Biochemist: The target is DNA topoisomerase IV, possibly just one domain: MKKIVLLIPILLLFTACYSPQRDCVQFKTGSFQFESYLNGELVTSTFVRNDSIEIDRFQGKTDTSSVRWINDCEYIVKNLNPKNMAEEKPLHIKILTTDRNSYTFEYGLVGQTKKQKGSVTKID

The starting binder is a nanobody: QVQLVETGGGLVQTGGSLRLSCKASGRTSSIDYMGWFRQAPGKERDFVAKIDWDDDDTTYADSVKGRFTISRDNASNMVYLLMNNLKPEDTAVYYCAATQLFISPTRVRPAGDYWGQGTQVTVSS

The predicted pose of the binder on its target:
């Protein structure tokens, strides 16, 4: 009687060992900075987040939004004082990678497949 | 840039029907919604109808509800306005419009509006 040796389970165990975990919970609250270039000039936005509120400041303007975490690494932002229908649209943010004081993320409108990517630094 | 071209205007008798078409071209991936506005001689430009680009949610001015239908064909970047039971007060230049969004990690804002050249609709007694 010939017996077949199955080696498949060992290979699957090695792939699981190379899946590093994100530490998203450390970024649920704090002060953050997002930098980008506009017409070749470095521009900065800052935002502060607590358990339920995010306050964004950019070019002298302030917006206040609700924050709702749907899991440790994903949250929804919705403007609390929208001035038009565009500002009523909620944003979905997904943290992709984390570091000691920064994270990368993707974001877009809730319900859309189109996403943009960025990074922020925790400054406090 | 988004470019909008309207077709389908013309002369029609009271009670008649027309279908307007609007083709969007250019950077259409940034469109949030499209719609129709109209301007009668000596009057301000008035909202008629709009359709959200992602979920087909529609909104109509009270004066056209039940008579006009907005629809779209996403594959061809076309938006249509079916106008039934036309009345003399529907006489105007009809403009197709599109709105783009600015989206950042913390906010959503209107980025700009685009307009077609307009198409004349004339409803005779």
């Amino acid at each position: 009687m010939k017996k077949i040796v199955l080696l498949i389970p060992i290979l699957l165990l090695f792939t699981a060992c190379y899946s590093p975990q994100r530490d998203c919970v450390q970024f649920k609250t704090g002060s953050f900075q997002f930098e980008s270039y506009l017409n070749g000039e470095l521009v900065t936005s800052t935002f502060v987040r607590n358990d339920s509120i995010e306050i964004d400041r950019f070019q002298g303007k302030t917006d206040t939004s609700s924050v709702r975490w749907i899991n440790d690494c994903e949250y929804i932002v919705k403007n609390l004082n929208p001035k038009n229908m565009a500002e009523e649209k909620p944003l979905h943010i997904k943290i992709l990678t984390t570091d000691r004081n920064s994270y990368t993320f993707e974001y877009g409108l809730v319900g859309q497949t189109k996403k943009q990517k960025g990074s922020v630094t925790k400054i406090d | 840039q988004v470019q909008l071209v309207e077709t389908g205007g013309g002369l029609v008798q009271t009670g008649g029907s027309l279908r307007l078409s609007c083709k969007a071209s250019g950077r259409t991936s940034s469109i949030d919604y499209m719609g129709w506005f109209r301007q009668a001689p000596g009057k301000e430009r008035d909202f008629v109808a709009k359709i959200d680009w992602d979920d087909d949610d529609t909104t109509y001015a009270d004066s056209v509800k039940g008579r006009f239908t907005i629809s779209r064909d996403n594959a061809s970047n076309m938006v249509y306005l079916l106008m039934n039971n036309l009345k003399p007060e529907d006489t105007a230049v009809y403009y197709c419009a599109a709105t783009q969004l600015f989206i950042s990690p913390t906010r959503v804002r209107p980025a700009g509006d685009y307009w077609g050249q307009g198409t004349q609709v004339t409803v005779s007694s």

Numbering runs sequentially along each chain. Where does the nanobody sit?

Structural biologist: Mainly on a set of strands beside a short helix. In its CDR3 loop, I103, P105 and V108 cover hydrophobic target residues including F34, L91, F105, Y107 and L109, while T106, R107 and R109 reach the target's acidic D56 or D63. Every structure and effect here comes from a prediction model's assessment of the interface, not from measurement.

Biochemist: What does P105V+T106V+V108A do to the binder?

Structural biologist: Predicted affinity falls sharply. P105 lay against the target's F34, F105 and Y107, T106 hydrogen-bonded to its D56, and V108 touched its A86, L91 and L109. Losing a rigid ring, a hydroxyl and some bulk could each hurt, but the variant cannot be placed reliably.

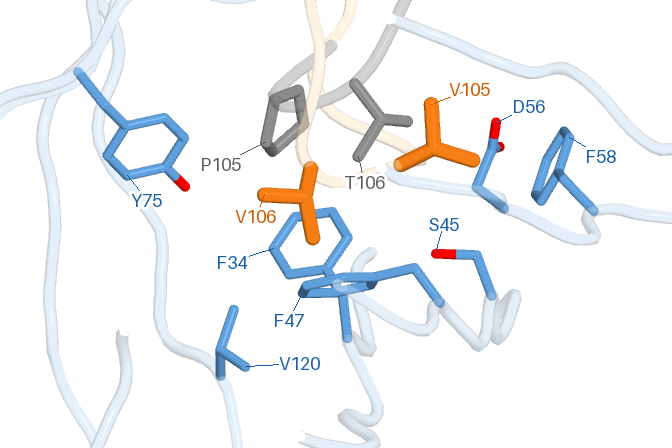
Binder mutations P105V and T106V near target F34, F47 and D56, with old side chains gray, new ones orange and target residues blue. Only one of the repeated predictions is pictured each time, with dashes for its possible hydrogen bonds; the text counts only contacts that most of the models share.

Biochemist: And P105F+V108W+P110I?

Structural biologist: Again, predicted affinity drops steeply, with no dependable pose. The hydrophobic surface under binder positions 105 and 108 may lack room for large aromatics. The starting design remains the current lead.

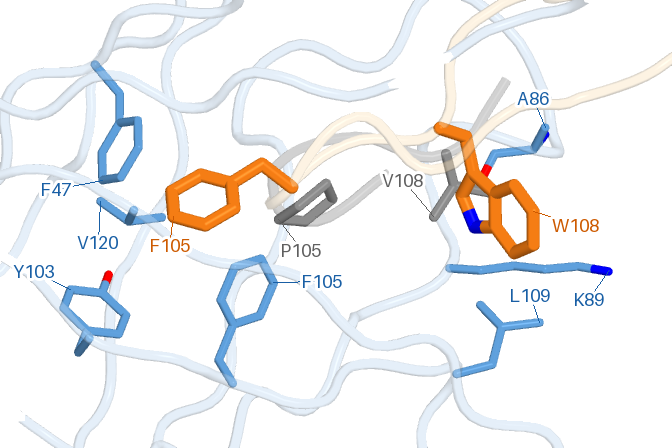
Binder mutations P105F and V108W near target F47, A86, F105 and L109.

Biochemist: What about D52E+P110I+A111K?

Structural biologist: Predicted affinity rises, making this the current lead. In CDR2, D52 had no stable contact, whereas the longer E52 forms a salt bridge with target K89 and a hydrogen bond with target Q112. I110 keeps proline's contacts with target N84 and A86, and K111 finds no steady partner. Glutamate's reach is a plausible cause, though not isolated.

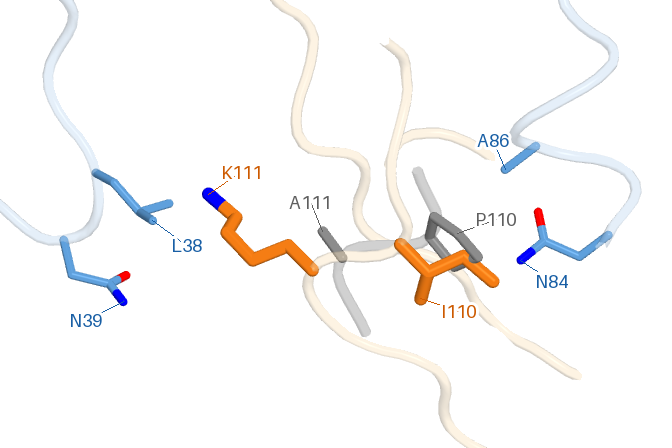
Binder mutations P110I and A111K near target L38, N39, N84 and A86.

Biochemist: What does F102Y do?

Structural biologist: Predicted affinity holds steady. This CDR3 ring goes from grazing target L38 to grazing target S36, so the hydroxyl seems to add little. It is not kept.

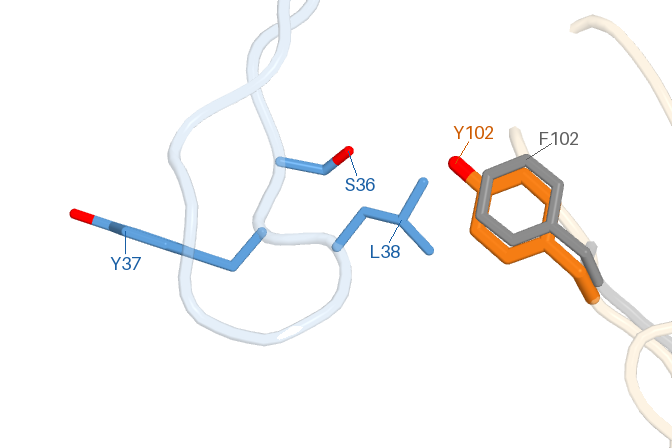
Binder mutation F102Y near target S36, Y37 and L38.

Biochemist: Suppose the step is E52D+S104T+I110P.

Structural biologist: Predicted affinity falls, and the current lead stands. T104 gains contact with target F34, but D52 loses the bridge to target K89 and only brushes Q112, suggesting that aspartate is too short. The binder's R109 also loses its bridges to target D63 and E87.

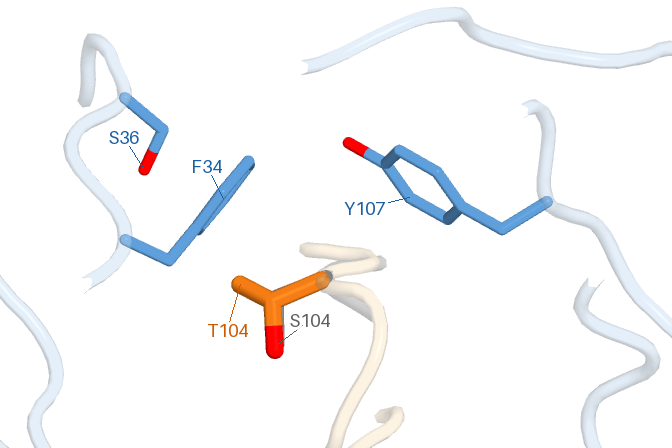
Binder mutation S104T near target F34, S36 and Y107.

Biochemist: How does S104I+P105T+R109W fare?

Structural biologist: There is a large fall in predicted affinity, and no trustworthy pose. Tryptophan cannot make R109's salt bridges, and threonine puts a hydroxyl where proline met the target's aromatic rings. Either could contribute, as could crowding from I104.

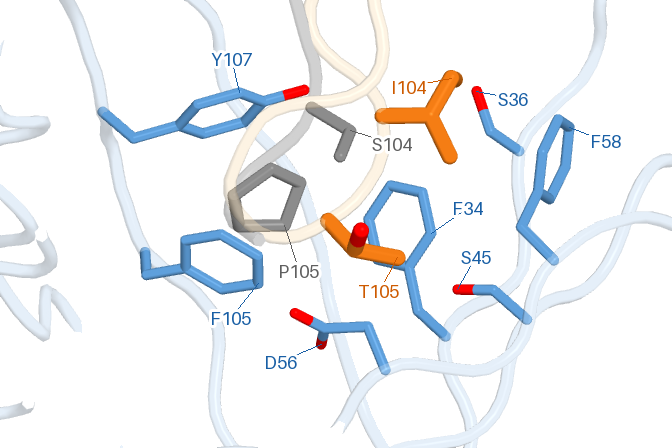
Binder mutations P105T and S104I near target F34, S36, F105 and Y107.

Biochemist: And G112K?

Structural biologist: It raises predicted affinity and joins the current lead. Neither residue at this CDR3 position steadily touches the target, so contacts don't explain the gain.

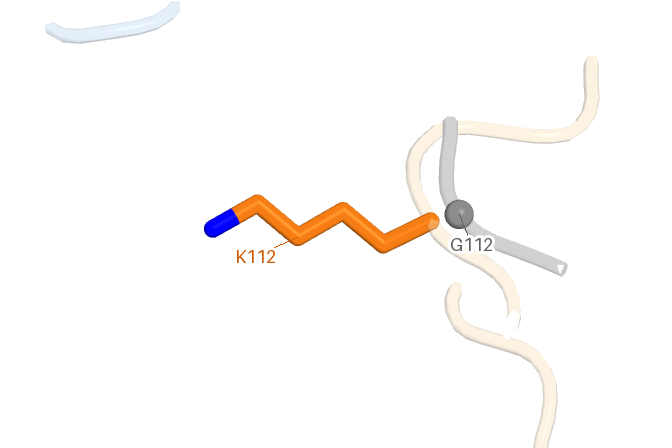
Binder mutation G112K, with no target residue close enough to draw.

Biochemist: What comes of Y33D+D55N+F102Y?

Structural biologist: Predicted affinity rises, and all three carry forward. In CDR1, Y33 rested against target K89, and D33 now pairs with its charge. In CDR2, N55 turns a glancing contact with target G111 into a hydrogen bond to its backbone. Y102 hydrogen-bonds to target S36 and leans on L38. F102Y alone was neutral, so the gain probably needs at least one of the others.

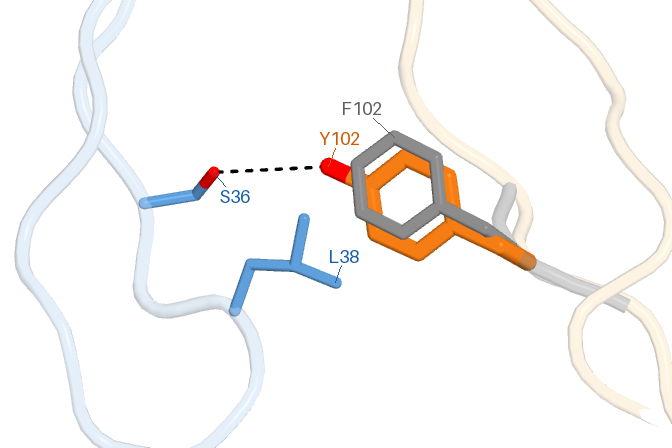
Binder mutation F102Y near target S36 and L38.

Biochemist: What happens with L101D+P105E+V108S?

Structural biologist: Predicted affinity plunges, and no pose is reliable. L101 lay along target K89, and P105 and V108 covered hydrophobic surface. Burying charged or polar groups there is probably costly, so the current lead stays.

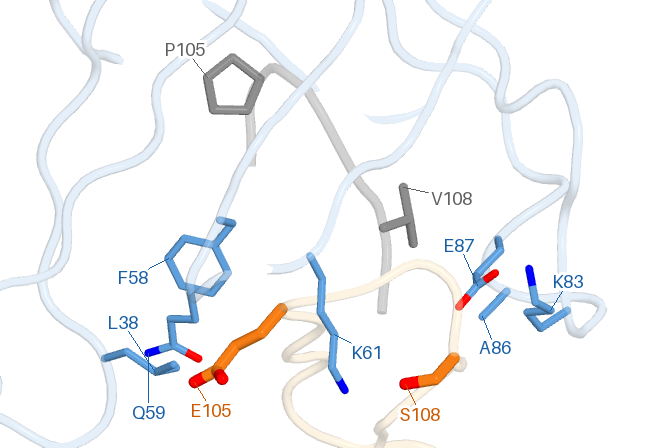
Binder mutations P105E and V108S, with the variant laid onto the earlier design's pose, near target L38, F58, K61 and A86.

Biochemist: What about N55R?

Structural biologist: That lowers predicted affinity, so N55 stays. Arginine keeps the backbone hydrogen bond to target G111 and adds contact with G111 and Q112, so lost contacts are not the reason. Positive charge may be unwelcome near the target's K114.

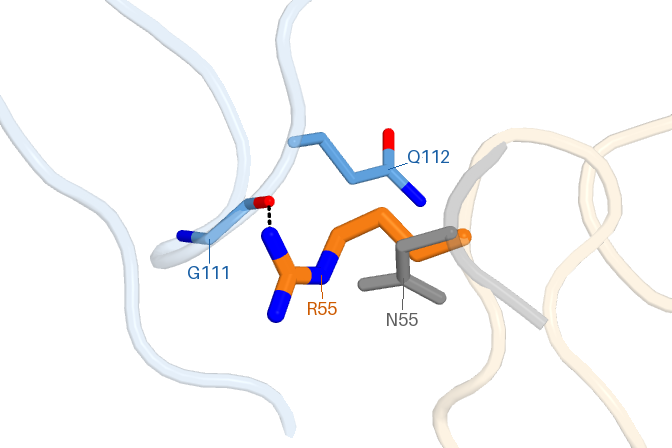
Binder mutation N55R near target G111 and Q112.

Biochemist: And K50E+R107Y?

Structural biologist: Predicted affinity is essentially unchanged, and neither is kept. In CDR2, E50 replaces a like-charge encounter with target K89 by a salt bridge. The binder's new Y107 still touches target D56, F58 and D63, but gives up arginine's bridges to both aspartates. A gain and a loss may be cancelling.

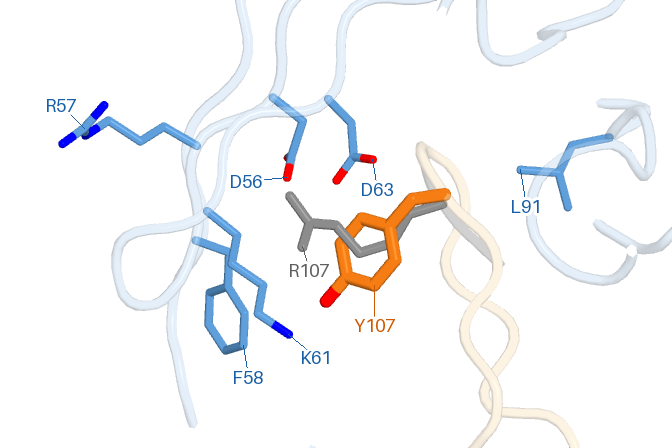
Binder mutation R107Y near target D56, F58 and D63.

Biochemist: How does T99I+R109M turn out?

Structural biologist: Predicted affinity climbs, giving a new current lead. M109 trades arginine's bridges to target D63 and E87 for contact with target F58, whose ring suits a flexible, nonpolar chain. The binder's S104, V108 and K111 also gain contacts, with target F34, K89 and L38 respectively. Position 99 in CDR3 has no stable contact either way, though an indirect contribution is possible.

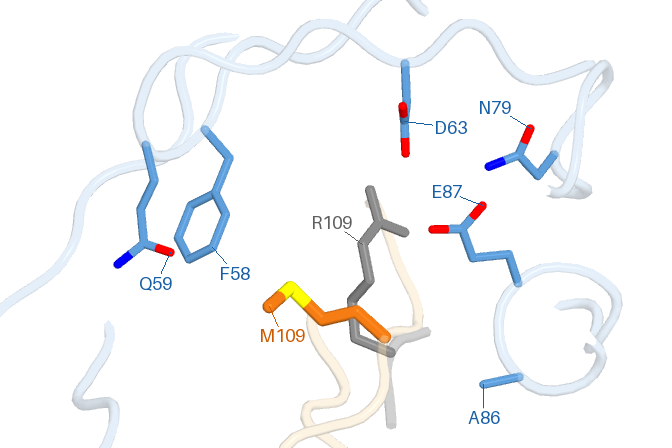
Binder mutation R109M near target F58, D63 and E87.

Biochemist: What does D33Q+E52N do?

Structural biologist: Predicted affinity falls a long way, so both acids stay. The neutral amides only skim target K89, losing both salt bridges, and the hydrogen bond to target Q112 goes too. That suggests this lysine needs negative charge opposite it.

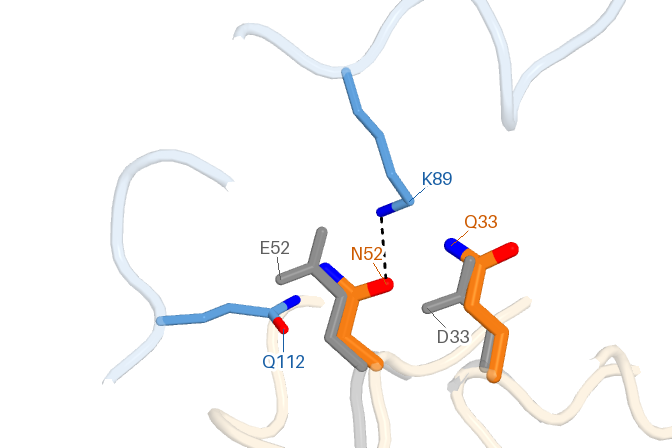
Binder mutations E52N and D33Q near target K89 and Q112.

Biochemist: And D54Q+R107N?

Structural biologist: Down goes predicted affinity, leaving the current lead in place. In CDR2, Q54 keeps one hydrogen bond to target T113 but loses the one to its backbone. N107 hydrogen-bonds to target D63 and N79, yet gives up arginine's salt bridges and its contact with F58. The binder's D32 also loses a bridge to target K114. Either mutation could be responsible.

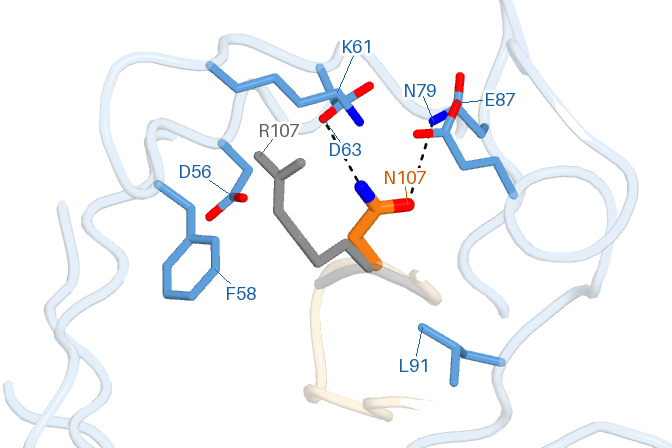
Binder mutation R107N near target D56, F58, D63 and N79.

Biochemist: What about T28I+W53L?

Structural biologist: Predicted affinity rises, and both enter the current lead. These CDR1 and CDR2 positions have no steady target contact before or after, so the interface offers no explanation.

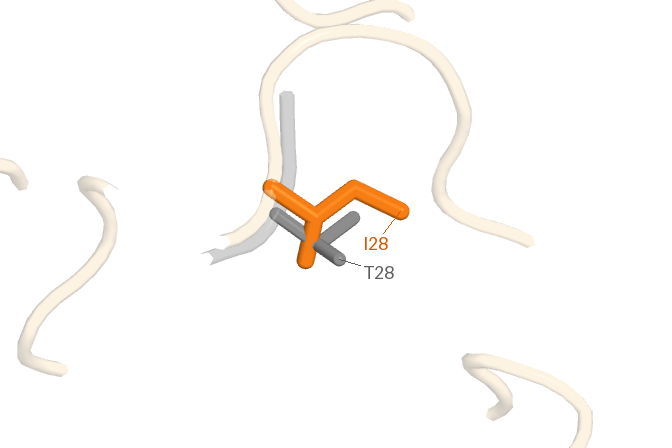
Binder mutation T28I, with no target residue close enough to draw.

Biochemist: How does R107K+I110F fare?

Structural biologist: The pair lowers predicted affinity and is dropped. Lysine keeps the bridges to target D56 and D63 but loses the hydrogen bond to D56's backbone, so charge alone may not replace arginine's branched head. F110 sits more fully against target N84 and A86 than I110 did, but its own effect is unknown.

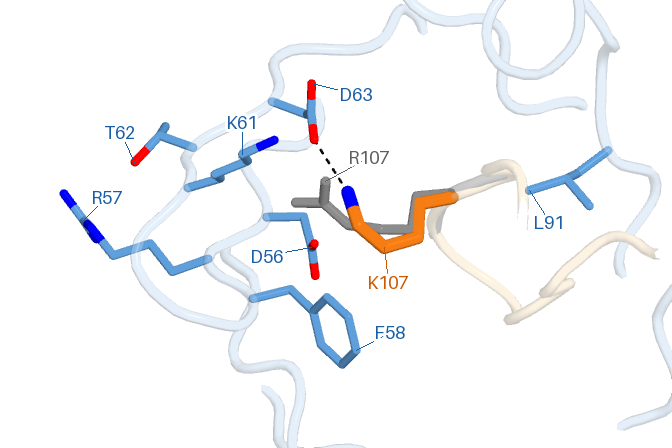
Binder mutation R107K near target D56, F58 and D63.

Biochemist: And D54N+T106I+I110L?

Structural biologist: Predicted affinity falls steeply. N54 loses the hydrogen bonds to target T113 and K114. I106 adds contact with target F34 but has no hydroxyl for D56, and the binder's R107 loses its bridge to target D63. L110, like I110, only grazes the target. The lost polar bonds are the likely cause.

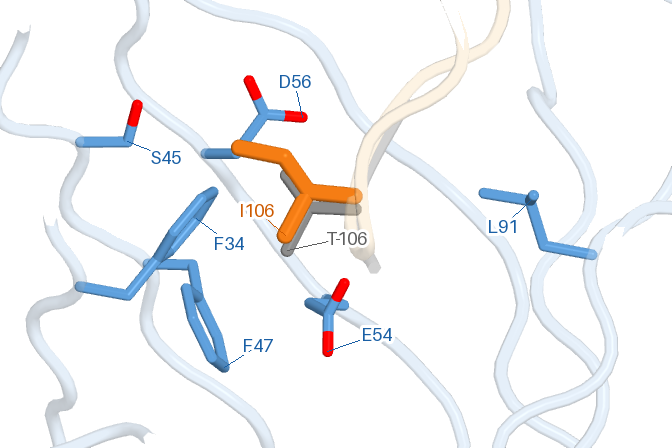
Binder mutation T106I near target F34, F47 and D56.

Biochemist: Which design comes out best overall?

Structural biologist: The one carrying T28I+Y33D+D52E+W53L+D55N+T99I+F102Y+R109M+P110I+A111K+G112K. Its predicted affinity is far above the start's, and its modelled interface is confident.

Its sequence is: QVQLVETGGGLVQTGGSLRLSCKASGRISSIDDMGWFRQAPGKERDFVAKIELDNDDTTYADSVKGRFTISRDNASNMVYLLMNNLKPEDTAVYYCAAIQLYISPTRVMIKKDYWGQGTQVTVSS

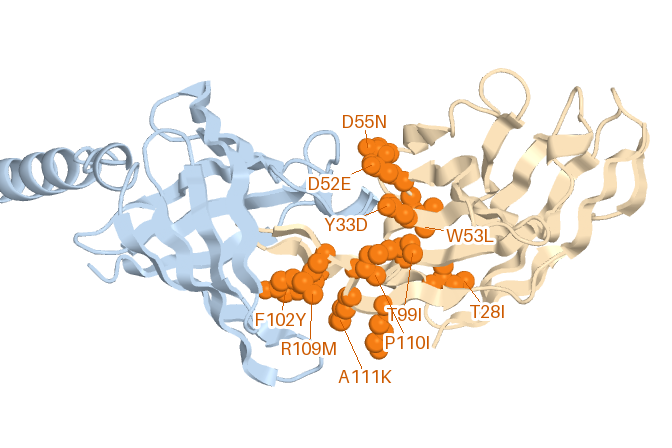
The whole final complex, with the target pale blue, the binder pale orange and side chains that differ from the start as orange spheres.

Biochemist: So what does this target want from a binder?

Structural biologist: The predictions favor a compact, nonpolar CDR3 core, with I103, P105 and V108 over the target's F34, L91, F105, Y107 and L109. Beside it, they favor T106's hydroxyl for target D56, R107 spanning target D56 and D63, and a nonpolar M109 against target F58.

From CDR1 and CDR2, they favor acids: D33 and the longer E52 for target K89, and D32 for target K114. Short hydrogen-bonding side chains, D54 and N55, suit the target's loop from G111 to K114.

They argue against neutralizing those acids, putting arginine at binder position 55, or removing T106's hydroxyl. Every variant replacing P105 or V108 loses a reliable pose as well. Most of this evidence comes from combined mutations, so it supports the overall pattern more firmly than any single choice.